Q: A tryptophan sits on a strand of the DUF1376 domain-containing protein, amid the site for a 78-residue minibinder.

The target is: MPVITRSDLQYEYSWTPVNGDNPKLTGKPDDVLLNRKEGYEVLAFLVHFCRSWNDADGKPLTRAHALKAERLIHLHLPSDVRSRMDVSEWLADNWESYT

The starting design is: QSSSSYLAYMAMEDDKGNYYLRLYRPSKKNGRRYDEIVAGPFTEEQVELFKKKFAEYRATRNLSPEEAFLEVVRELQQ

Folding the sequences together gives this model.
Amino acid sequence: MPVITRSDLQYEYSWTPVNGDNPKLTGKPDDVLLNRKEGYEVLAFLVHFCRSWNDADGKPLTRAHALKAERLIHLHLPSDVRSRMDVSEWLADNWESYT
Amino acid sequence: QSSSSYLAYMAMEDDKGNYYLRLYRPSKKNGRRYDEIVAGPFTEEQVELFKKKFAEYRATRNLSPEEAFLEVVRELQQ
Repeated sequence: MPVITRSDLQYEYSWTPVNGDNPKLTGKPDDVLLNRKEGYEVLAFLVHFCRSWNDADGKPLTRAHALKAERLIHLHLPSDVRSRMDVSEWLADNWESYT
Repeated sequence: QSSSSYLAYMAMEDDKGNYYLRLYRPSKKNGRRYDEIVAGPFTEEQVELFKKKFAEYRATRNLSPEEAFLEVVRELQQ
């Protein structure tokens, strides 16, 4: 079961269906830009983010981490931070500045 | 509560199947928001072993995240 699903998301998004596999929906590769208004992209990003990072105690990230990451993207992410790797690094750098 | 205080490290796979471990730590030097230590290349097996040892050393040895990271990396590279 993924750490977060569409029904868990906290904000309004566009939900554009696509046929087949879409690299923007995997959250990998890191150079792909994130459309923060597209729900499938945000969802895929959050799942990948939580699989990639571990907390200070060496534990995997949880649903609460995914929801916080979504909130930080929605409320605080600067408009010039756009690649998925840059978003991931911005989240880590600013994690302790926000709730 | 401590698990939400900051993100400590990530494992990244490159396009050739090599893995790198990146330790995040906050830094204000020259306006940077974090300072990063990178170790690798590793195999997927080595990364899974790292995760186990890092968590163990954090829980049992009173090591900081940086100290645990560097110690486990040192052991993997022997």

How do they meet?

A: The binder's first strand pairs with the backbone of target S52 and N54, flanking that tryptophan, W53. All structures and outcomes here are computed predictions, not measurements.

Q: Does the L7T/A55L mutant show enhanced affinity over the start?

A: No, predicted affinity is greatly diminished. Binder loop residue L7 originally nestles against target W53, L61, A92 and W95, and helical A55 against target G58. The mutant cannot be placed reliably. Smaller, polar threonine may suit that hydrophobic patch poorly, though either replacement could be responsible.

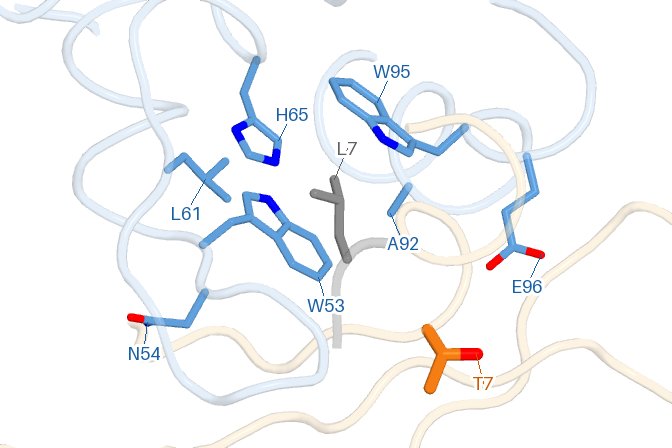
L7T overlaid on the earlier pose near target W53, L61 and W95, with the old side chain gray, the new orange and the target blue. Each close-up shows one of several predicted models, with close polar atoms joined by dashes; the text goes by what most predictions agree on, which may be fewer bonds.

Q: Does binding get worse or better with M10K/M12E?

A: Much better, the predictions say, making this the working design. On the first strand, K10 keeps methionine's contact with target W53 and adds a salt bridge to target E89, which binder R22 relinquishes. Binder position 12 loses target M85 and brings a like charge near E89. Binder K28 and R33 gain hydrogen bonds to target D93. Lysine looks the likelier contributor, but the replacements come together.

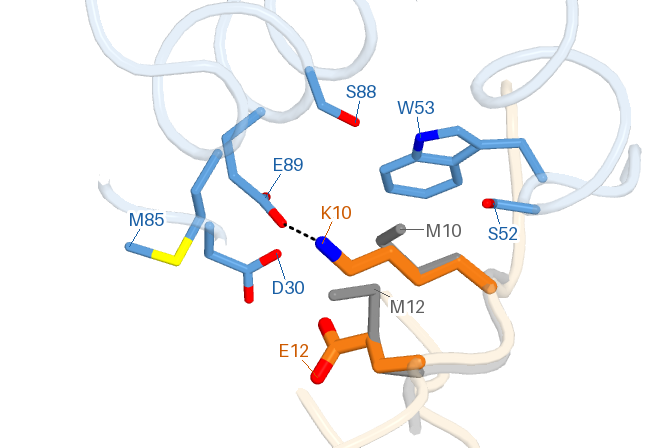
M10K/M12E beside target W53, M85 and E89.

Q: Consider S5G/L23F. Does it raise, lower or preserve binding?

A: It raises predicted binding and becomes the working design. Binder loop position 5 only grazes the target, and strand position 23 makes no lasting contact, before or after. Binder F54 and P65 gain contact with target A56, but the cause is unclear.

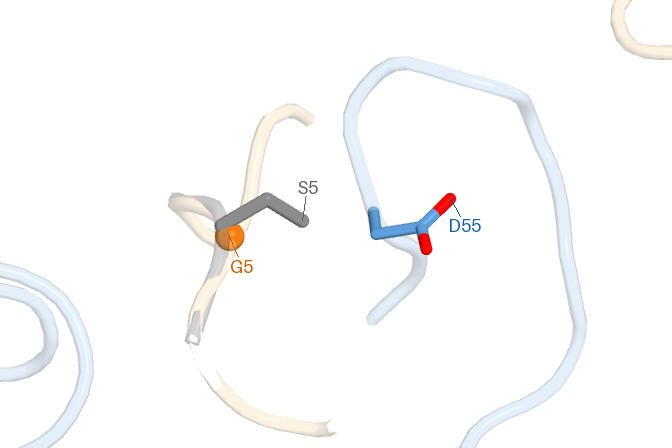
S5G beside target D55.

Q: How should G5D/K10R rank against the working design?

A: Far below it, as modelled. Arginine retains the contacts with target W53 and E89, while binder D5 brushes target K68, W95 and E96. Binder S3 loses target A64, H65 and W95, so aspartate may unsettle the amino-terminal loop.

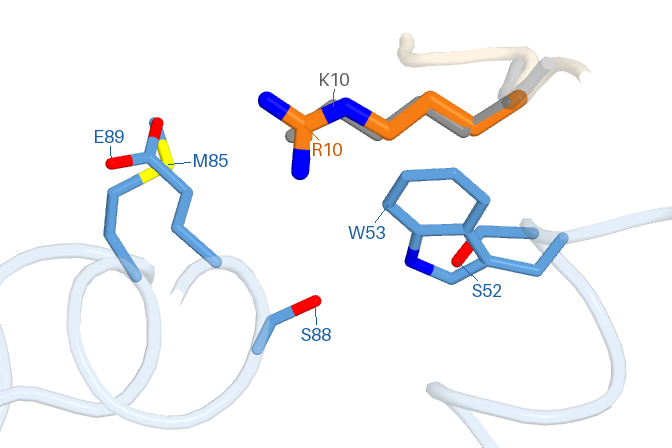
K10R beside target W53 and E89.

Q: Does S3E/F54L reduce the binder's hold?

A: No, the predicted hold is about the same, and the working design stays. In the loop, E3 keeps serine's contacts and adds target K68. In the first helix, L54 keeps target G58 but loses A56 and D57, while binder Y9 gains contacts nearby. Gains and losses may cancel.

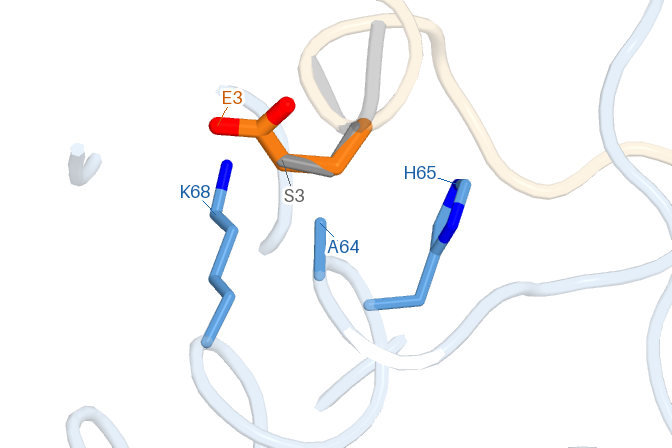
S3E beside target A64, H65 and K68.

Q: Does R33D/A55V enhance affinity?

A: No, computed affinity falls sharply. Binder loop residue R33 touches target A92 and forms a salt bridge with D93; aspartate does neither, plausibly being repelled. Binder V55 still meets target G58, but binder S3 loses its contacts.

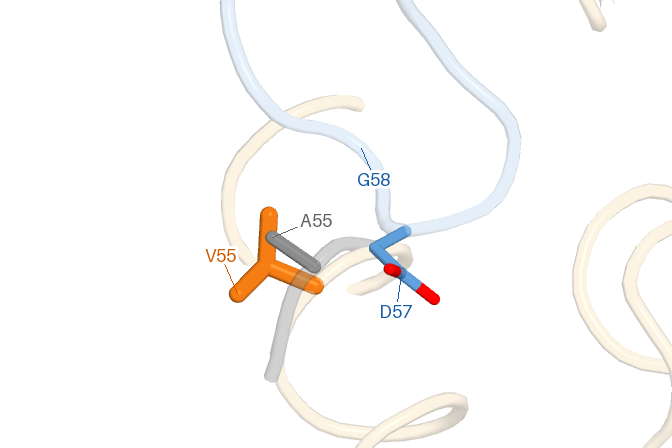
A55V beside target D57 and G58.

Q: Is binding worse or better with Y9F/K10M?

A: Much worse, by prediction. Binder F9 preserves the pairing with target N54. Binder M10 rests against target S52 and W53 but cannot form the E89 salt bridge, and binder Y24 also loses E89. This suggests that the acid needs a positive partner.

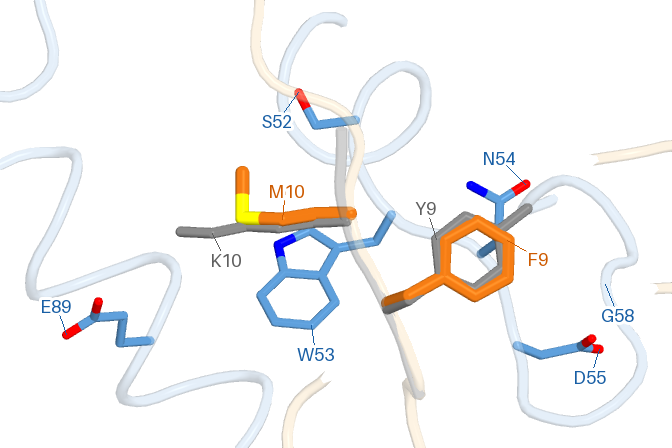
Y9F/K10M beside target W53, N54 and E89.

Q: Consider A8P/K10M. What happens to binding?

A: Predicted binding is lowered. The salt bridge to target E89 disappears again. Proline at binder position 8 touches target D55 and A56, but has no amide hydrogen, and alanine's backbone hydrogen bond to target N54 is gone. Either loss could matter.

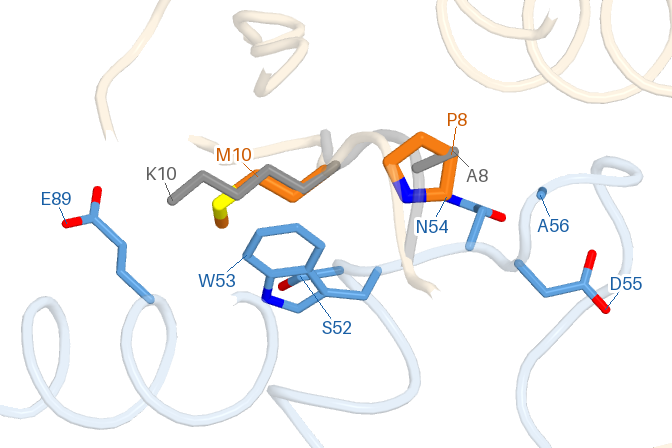
A8P/K10M beside target N54, A56 and E89.

Q: Where does Y24E/P65R rank?

A: Far below the working design in predicted binding, with no dependable placement. On the second strand, Y24 normally touches target W53 and hydrogen-bonds to E89; on the second helix, P65 touches target A56. Glutamate would put acid beside acid, and arginine might crowd the target loop.

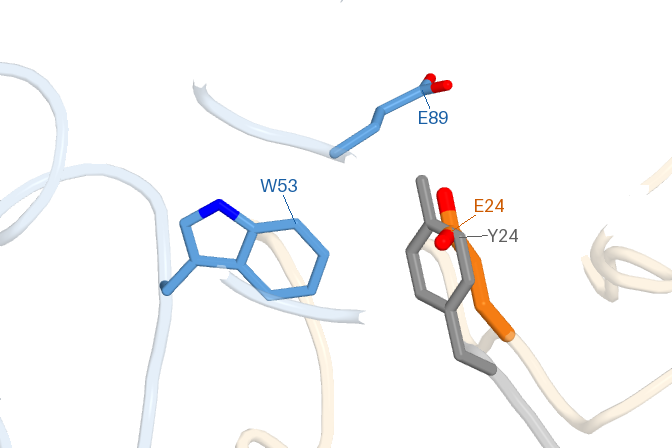
Y24E beside target W53 and E89.

Q: Does R32Y/F54H reduce the hold?

A: Yes, the modelled hold is greatly reduced. Binder loop position 32 only skims target D93 either way. Binder H54 keeps target G58 but loses A56 and D57. Leucine loses those too without an overall penalty in its mutant, so these contacts do not fully explain the drop.

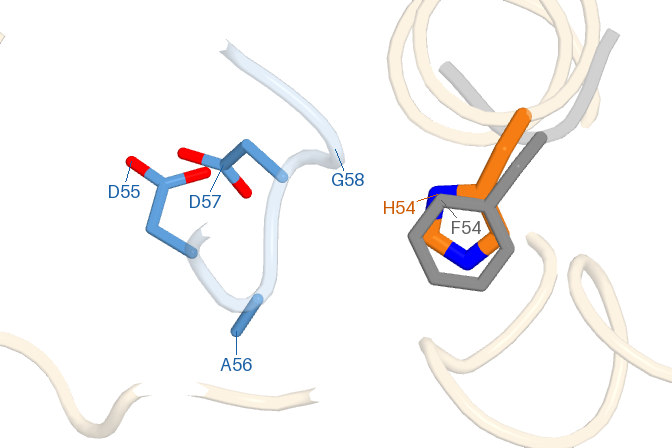
F54H beside target A56, D57 and G58.

Q: Does Y9S/F54M show enhanced affinity?

A: No, expected affinity is much diminished. Binder S9 keeps the backbone bond to target N54 but loses tyrosine's packing there, and binder M54 retains only target G58. Binder Y6 and Y24 also lose contacts. Removing both rings may leave the interface less supported.

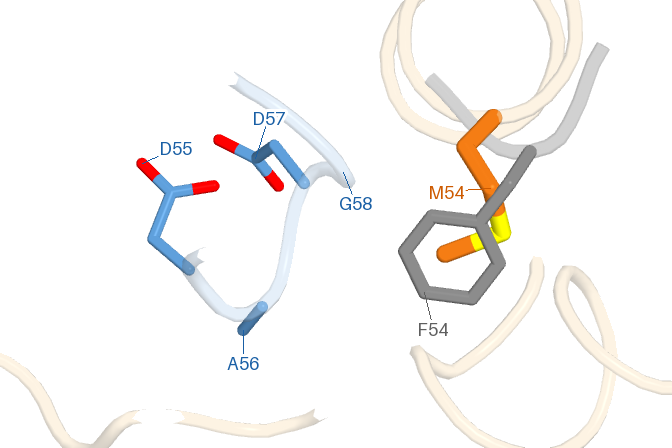
F54M beside target A56, D57 and G58.

Q: Does binding get worse or better with S2L/L7K?

A: Far worse, as computed. Binder position 2 goes from grazing target H65 to touching A64, H65, K68 and W95, apparently displacing binder S3. Binder K7 keeps target W53 but loses F49, L61, A92 and W95, probably because charge is costly in that hydrophobic pocket.

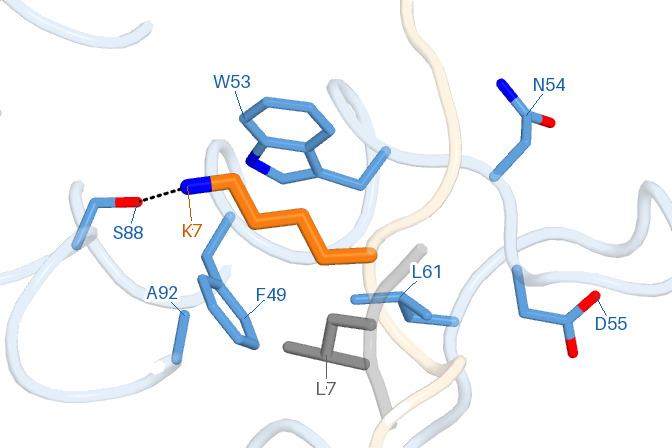
L7K beside target F49, W53, L61 and A92.

Q: Consider Y6F/P65M. Does it raise, lower or preserve binding?

A: It lowers predicted binding steeply, leaving the binder's position uncertain. Both original residues touch target A56, and loop residue Y6 also meets target E96. The tyrosine hydroxyl or proline's rigidity could matter; this mutant cannot separate them.

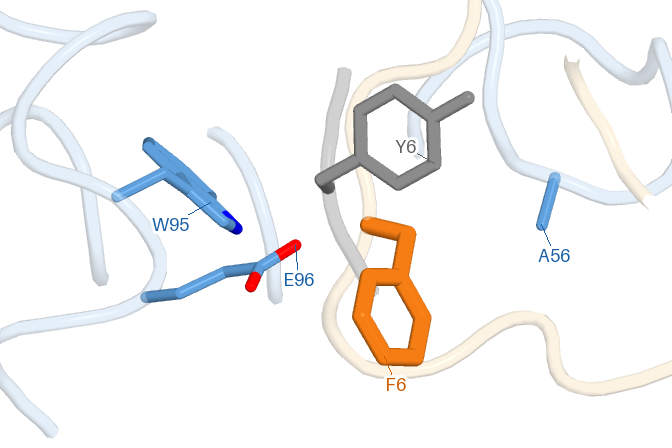
Y6F beside target A56, W95 and E96.

Q: How does A8W/Y9P rank against the working design?

A: Far below, in the predictions, and no convincing complex forms. Both original residues pair with the backbone of target N54. Proline probably disrupts that pairing, while tryptophan may not fit alanine's space.

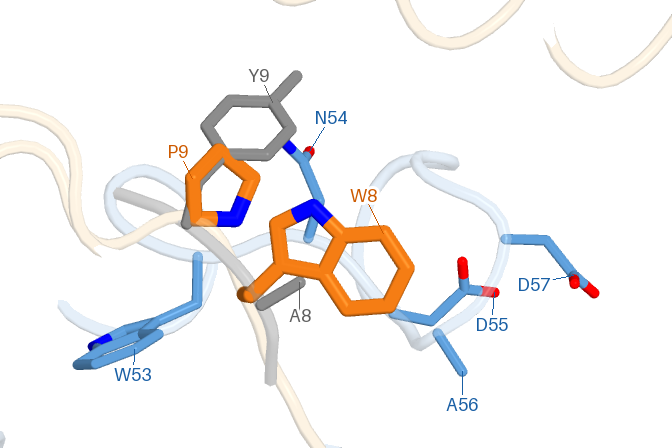
A8W/Y9P beside target W53, N54 and A56.

Q: Does L7R/K10E reduce the hold?

A: Yes, the predicted hold is far weaker, with no trustworthy arrangement. Arginine would bring charge into leucine's hydrophobic pocket, and glutamate would face target E89 where lysine forms a salt bridge. Both are plausible liabilities.

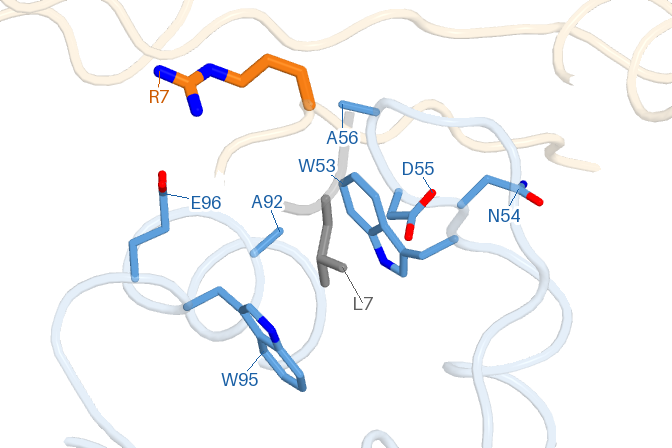
L7R overlaid on the earlier pose near target W53, A92 and W95.

Q: Does L7T/D14E enhance affinity?

A: No, modelled affinity is greatly diminished, and the docking is unresolved. On the first strand, D14 only brushes target K28, whereas binder L7 fills the pocket. Both mutants containing L7T fare similarly, which points toward the lost leucine without proving it.

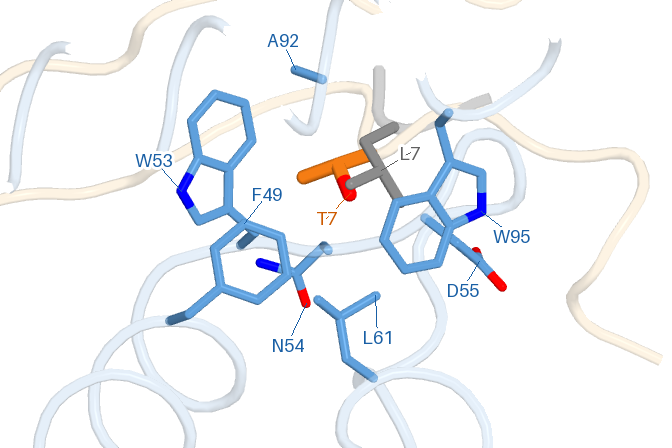
L7T beside target F49, W53, L61 and W95.

Q: Which design is best overall?

A: The one carrying S5G/M10K/M12E/L23F, predicted to bind far better than the start, with a confidently modelled interface.

Its sequence is: QSSSGYLAYKAEEDDKGNYYLRFYRPSKKNGRRYDEIVAGPFTEEQVELFKKKFAEYRATRNLSPEEAFLEVVRELQQ

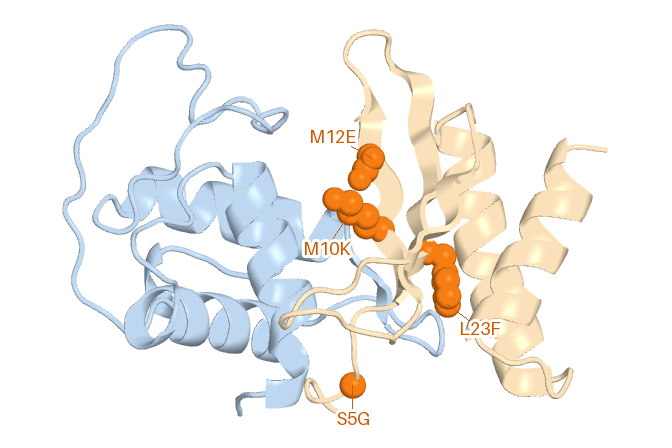
The final complex, with the target pale blue, the binder pale orange and side chains that differ from the start as orange spheres.

Q: What does this target want from a binder?

A: The predictions favor a strand whose positions 8, 9 and 11 pair with target N54 and S52, preceded by leucine at 7 among target F49, W53, L61, A92 and W95. They favor positive partners for the target's acids: binder K10 for E89, R33 for D93 and R58 for D57. Binder tyrosines at 6, 9 and 24 appear worth keeping, as do position 3's contacts, while phenylalanine or perhaps leucine suits binder position 54.

Because the replacements come in pairs, individual preferences remain inferences. The predictions disfavor polar or charged residues at binder position 7, proline in the pairing strand, losing lysine at 10, and acids at 24 or 33.